# Binder design against an ArsR family transcriptional regulator

The target is an ArsR family transcriptional regulator.

Target sequence: MNKEDVSGLAGLFSGSIAKILDFLLIHKGFDYSKTEIAENSGVGYKTLFDNWDKLKRYGLVKETRTIGRATLYTINQNSPIVKALKKSQHEIMFYDAEIVAQEQVEKGIVLEIKREEVQV

Starting minibinder: MKEETIKEYIKEHGPKTKAGKLMQKLIKALRGKVSEKDLDRMEKIFKKADPKGYKLAEKNLKRKEKQ

Predicted starting complex, target first:
């Protein structure tokens, strides 16, 4: 995973909960086992396990179904806390994208100036 | 047409730039509830970051509509 391209909640907040929430928010509408959540969030399974009670305490996740012995979970889209987190994730990602776009404009201006200097 | 132009741009150019990669993730996060305001913000960002690529996407989409 390219750490320098991190945005969303994990771009602002240090820690594994932000990574877990980013994955679940981006993939709303799908459910996953805890193992899948850990793998796709880029956190260790022990770290996910240690933080799971907090996610449950604030009603951020919900159980959807059981397939064999695996329980599947998804983000709790009805939670006002989740709705606020989703809005924050979107705004952070927009903000980061604007910064990157501005950096590319500035790089383009510099390259054009260097070309003018060479040809004159 | 704005949403379709953004999709066409990302299809051809999204993975190649840092701004495109971030916007690709944002589009996934916005799935199912993309407002006109969000589309306007995305269009401004893409036009700023890669104006030539965005215009090409507009041109390519018009060609497909004529077929």

All structures and binding changes here are a model's predictions, not measurements.

## Helix 2 and the loop beyond it

Problem: How does the starting binder respond to L26I in helix 2 and K33E in the following loop?

Solution: The mutant is predicted to bind much more tightly and becomes the running best. Binder K33 had no steady partner, whereas E33 forms a salt bridge with target K86, plausibly replacing charge repulsion with attraction. Binder I26 keeps the leucine's packing against target M93 and F94 but loses H90. Because the replacements come together, neither can be credited alone.

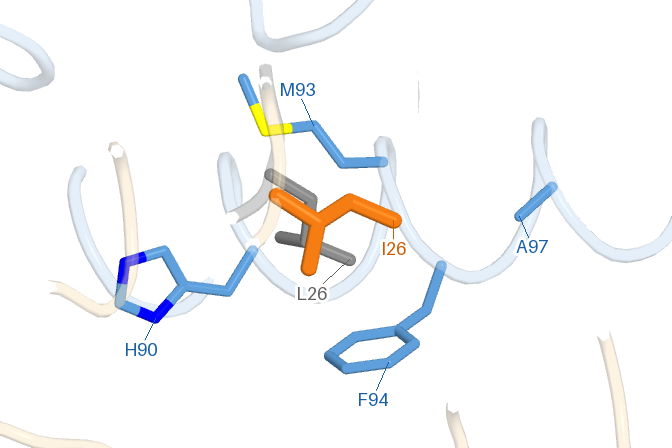
L26I beside target H90, M93, F94 and A97, with the old side chain gray, the new one orange and target residues blue. Each close-up shows one of several predicted models, with close polar atoms joined by dashes; a bond that most other predictions lack is treated as absent in the text.

Problem: What happens when the running best takes T5I and E8Q in helix 1 and L30I in helix 2?

Solution: The predicted effect is strongly negative, so all three are dropped. Binder positions 5 and 8 have no steady target contact before or after. L30 lay against target H90 and F94, but I30 reaches only H90. Isoleucine branches closer to the backbone and may fit this aromatic surface poorly, though the helix 1 changes could also contribute.

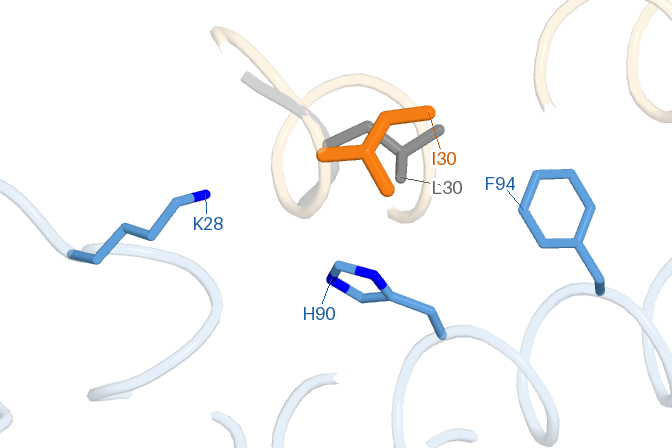
L30I with target K28, H90 and F94.

Problem: Does K21R alone, in binder helix 2, change the prediction?

Solution: Predicted binding is essentially unchanged, and the running best keeps K21. The lysine only grazes target D5, while arginine rests against it and forms a salt bridge. A charge pair at the interface's edge may gain little because water competes for both partners.

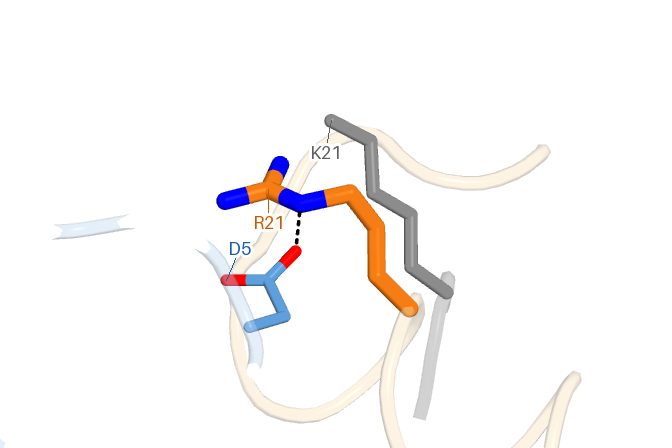
K21R with target D5.

Problem: How does the binder fare with K21W in helix 2, R31G in the loop and I45N in helix 3?

Solution: By the model, it is far less likely to bind, and the mutant is discarded. No reliable complex emerges, so only the old contacts offer clues. Binder K21 and R31 touched the target lightly, while I45 packed against target A97. Asparagine could weaken that nonpolar contact, glycine could loosen the loop, and tryptophan may be too bulky.

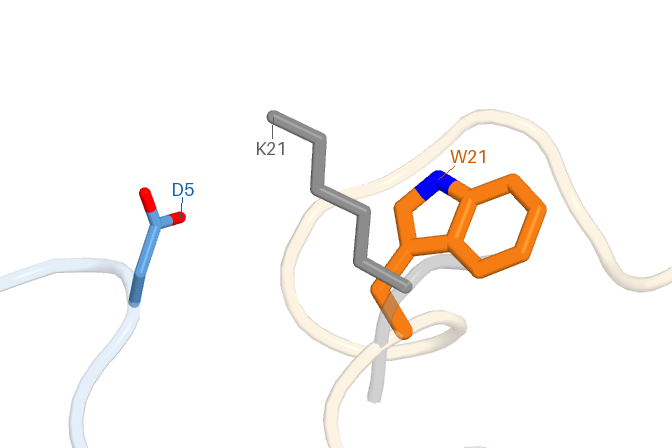
K21W laid onto the earlier design's pose, with target D5.

Problem: What comes of K28N and A29N, at the end of binder helix 2?

Solution: Binding is predicted to be much weaker, and neither replacement is kept. Binder position 28 stays marginal. A29 made backbone hydrogen bonds with target K28 and H90 and lay against M93; N29 instead touches target I26 and hydrogen bonds with Q89 and, through the backbone, K86. The bridge from binder E33 to target K86 also disappears. The new bonds apparently fail to repay the loss of the original arrangement.

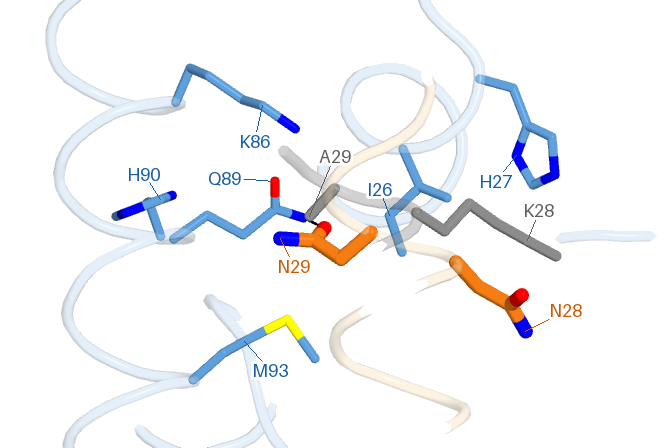
A29N and K28N with target I26, H27, K86, Q89, H90 and M93.

## The target's nonpolar face and charged rim

Problem: What is the effect of A19L and L30M in binder helix 2, with E33D in the loop?

Solution: The predicted effect is neutral, and the running best stands. Binder A19 scarcely reached target V100, whereas L19 packs against A97, V100 and A101. M30 retains target H90 and F94. The shorter D33 forms salt bridges with target K28 and K86 but no longer packs against K86. Gains and losses may be cancelling.

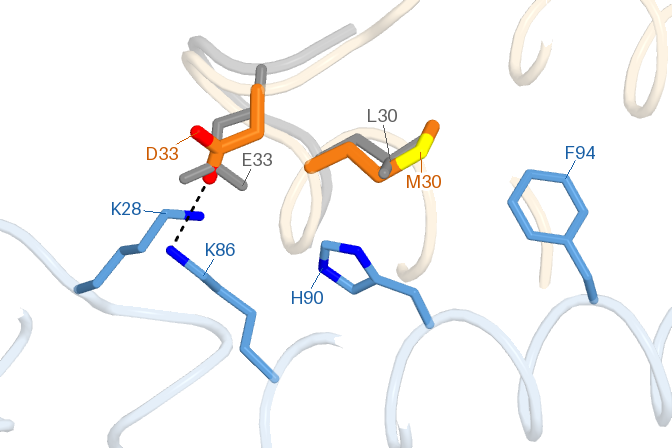
L30M and E33D with target K28, K86, H90 and F94.

Problem: And what does A19L do by itself?

Solution: It is predicted to improve binding, and this mutant becomes the running best. Leucine again covers target A97, V100 and A101, probably burying nonpolar surface that alanine is too short to reach. The comparison suggests that L30M and E33D, taken together, offset this benefit in the previous mutant.

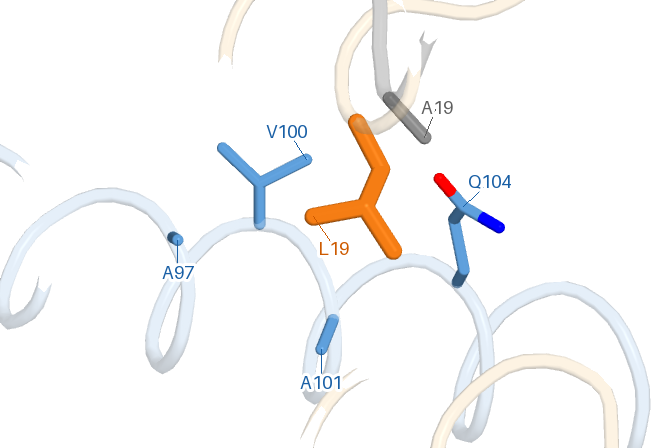
A19L with target A97, V100, A101 and Q104.

Problem: How does the running best respond to K18E and A29I in helix 2, plus R41D in helix 3?

Solution: The mutant is much less likely to bind, by the model, and is set aside. It has no dependable bound structure. Previously, binder K18 lay against target V100, A29 made backbone hydrogen bonds with target K28 and H90, and R41 paired with target E91 while packing on F94. Both charge reversals bring acids toward an already acidic helix, and isoleucine may crowd position 29.

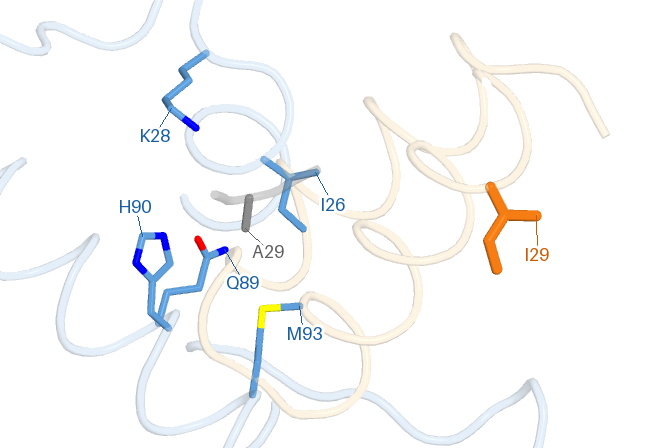
A29I laid onto the earlier design's pose, with target I26, K28, Q89, H90 and M93.

Problem: What follows from L19R and K25R in binder helix 2, with R31E in the loop?

Solution: These replacements are predicted to impair binding severely, and none is retained. Binder R19 gives up the leucine's packing and only brushes target V100 and Q104, consistent with this patch preferring a nonpolar partner. R25 gains packing on target I26 and M93 and a hydrogen bond to the backbone of S7. E31 preserves the backbone hydrogen bond with target K28, but binder E33 loses its salt bridge to that lysine.

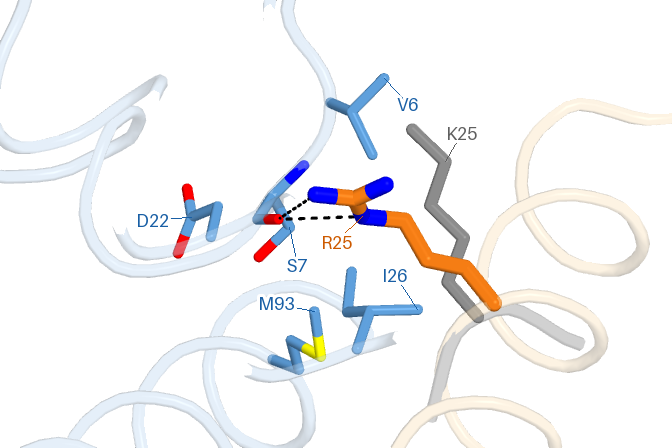
K25R with target V6, S7, D22, I26 and M93.

Problem: What if K25R is combined instead with I26V and R31P in the binder?

Solution: Predicted binding again falls sharply, leaving the running best unchanged. Binder R25 makes the same new contacts, and the smaller V26 still touches target M93 and F94. P31 loses the backbone hydrogen bond with target K28, and binder E33 loses its bridges to target K28 and K86. Proline, rigid and lacking an amide hydrogen, may misalign the loop, although K25R is common to both mutants and cannot be cleared.

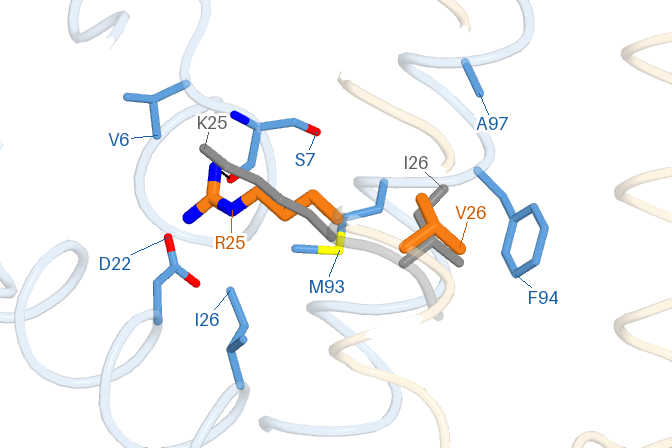
K25R and I26V with target V6, S7, D22, I26, M93, F94 and A97.

## Helices 2 and 3 around target F94

Problem: How do R41Y and A49R, both in binder helix 3, affect the prediction?

Solution: The effect on predicted binding is strongly negative, so both are dropped. The model cannot place this mutant with confidence. Tyrosine cannot reproduce the salt bridge from binder R41 to target E91, and arginine may not fit where binder A49 sat against target A101.

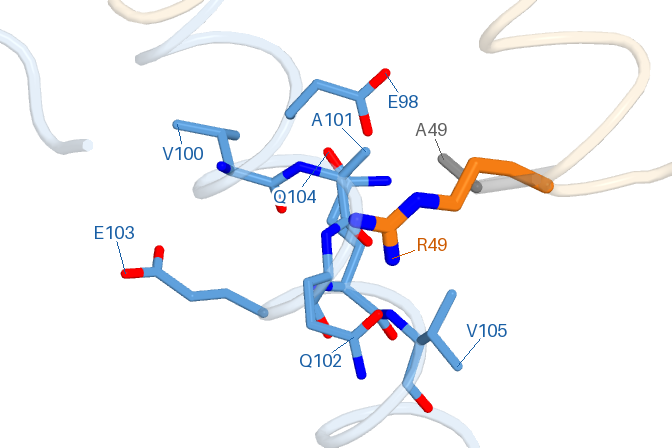
A49R laid onto the earlier design's pose, with target E98 and V100 through V105.

Problem: What results from I26L and L30M in binder helix 2, with V34I in the loop?

Solution: The mutant is predicted to bind more tightly and takes over as the running best. Restoring leucine at binder position 26 regains target H90 while keeping M93 and F94. M30 holds the same partners as L30, target H90 and F94, and position 34 still has no steady target contact. Fuller packing around H90 is a plausible explanation, but no replacement is isolated.

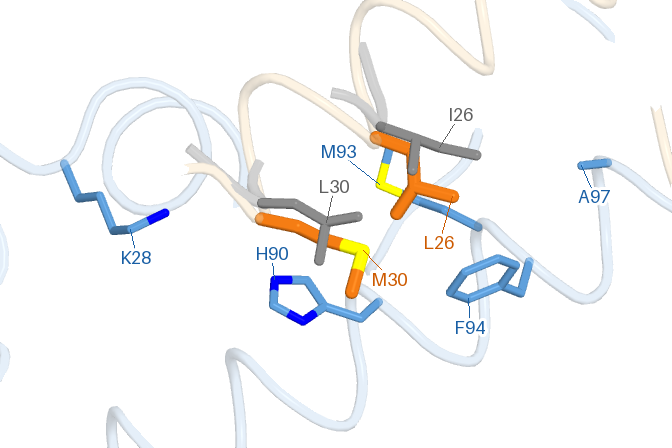
I26L and L30M with target K28, H90, M93, F94 and A97.

Problem: What does the single replacement I45S do in binder helix 3?

Solution: It is predicted to weaken binding, so I45 stays. The isoleucine packs against target F94, A97 and E98, while serine makes only glancing contact with A97, E98 and A101. A small polar side chain probably leaves this nonpolar space underfilled.

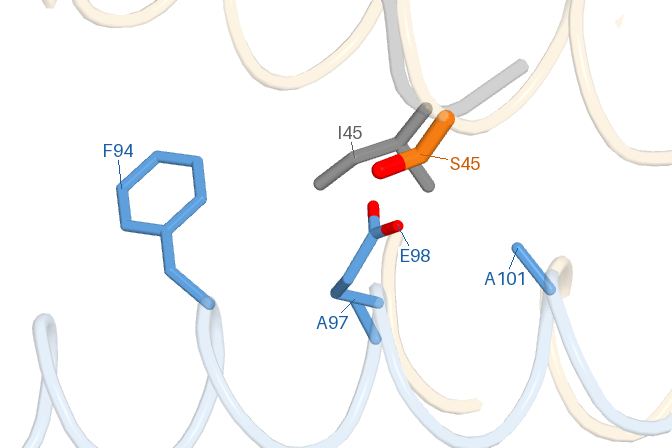
I45S with target F94, A97, E98 and A101.

Problem: How does binder helix 2 respond to K25L, L26Q and A29L?

Solution: The model makes binding far less likely, and the mutant is discarded. With no trustworthy complex, the causes are inferred. Binder K25 was only lightly engaged, but glutamine puts a polar amide where L26 packed against target H90, M93 and F94. Leucine may also obstruct the close backbone approach of binder A29 to target K28 and H90.

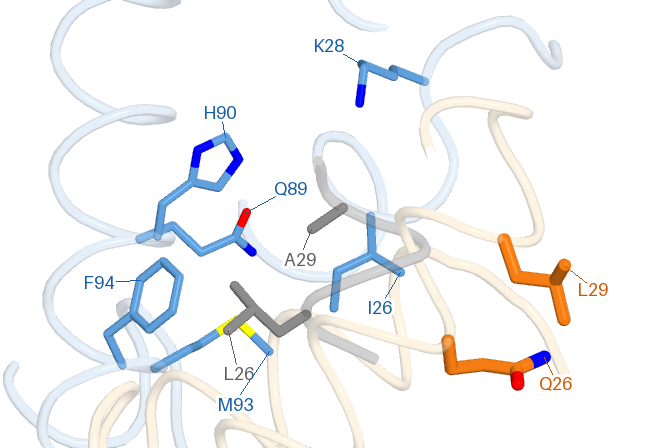
A29L and L26Q laid onto the earlier design's pose, with target I26, K28, Q89, H90, M93 and F94.

## The edges of the interface

Problem: What happens when K21R in binder helix 2 joins N60E and L61A in helix 4?

Solution: The predicted effect is positive, and all three enter the running best. Binder R21 bridges to target D5, where K21 had no steady contact, and binder K25 gains packing on target M1. Positions 60 and 61 make no steady target contact in either form. Since K21R alone was neutral in an earlier background, the contacts do not fully explain this gain.

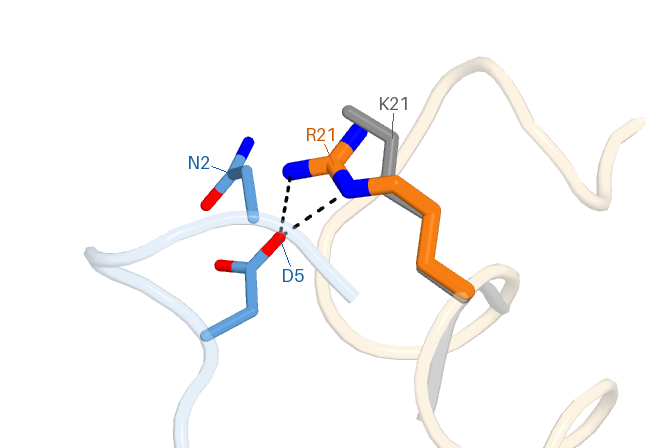
K21R with target N2 and D5.

Problem: What is the outcome of K25Y in binder helix 2, with I45M and K48Y in helix 3?

Solution: The mutant is predicted to bind much more weakly and is not kept. Its bound position is uncertain. Binder K25 lay against target M1, I26 and M93, and I45 against F94, A97 and E98; differently shaped side chains may fit these sites poorly. Y48 also removes the charge that paired binder K48 with target E98.

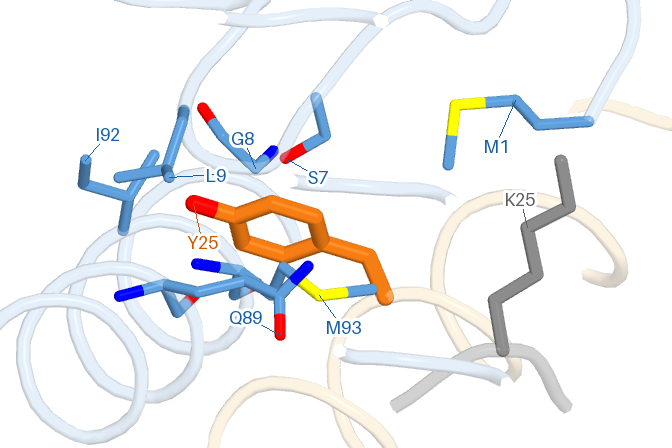
K25Y laid onto the earlier design's pose, with target M1, S7, G8, L9, Q89, I92 and M93.

## The interface as a whole

The best design differs from the start by A19L, K21R, L30M, K33E, V34I, N60E and L61A. It is predicted to bind much more tightly, with a confidently modelled interface.

Final sequence: MKEETIKEYIKEHGPKTKLGRLMQKLIKAMRGEISEKDLDRMEKIFKKADPKGYKLAEKEAKRKEKQ

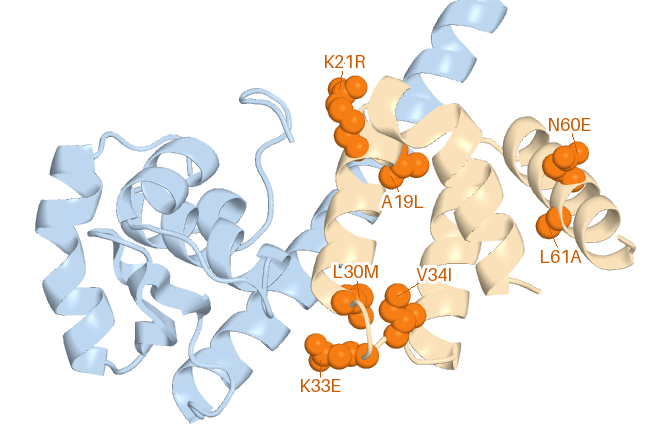
The final complex, with the target pale blue, the binder pale orange and side chains that differ from the start as orange spheres.

The predictions favor nonpolar coverage of the target helix from H90 to A101. Binder L26, M30, M42 and I45 surround target F94, L22 lies against M93 and A97, and L19 covers A97 and V100. Single replacements give the clearest evidence, favoring leucine over alanine at 19 and isoleucine over serine at 45.

Around that core, the favored designs match charges: binder E33 with target K28 and K86, R41 with E91, and K48 with E98. The pairing of binder R21 with target D5 brings no predicted gain by itself.

The predictions also favor keeping alanine at binder positions 29 and 49, where the chains approach closely. They argue against bulk at those sites, polar side chains at 19, 26 or 45, loss of positive charge at 41 or 48, and glycine or proline at 31. Most of these cautions come from mutants with several replacements, so the individual causes remain uncertain.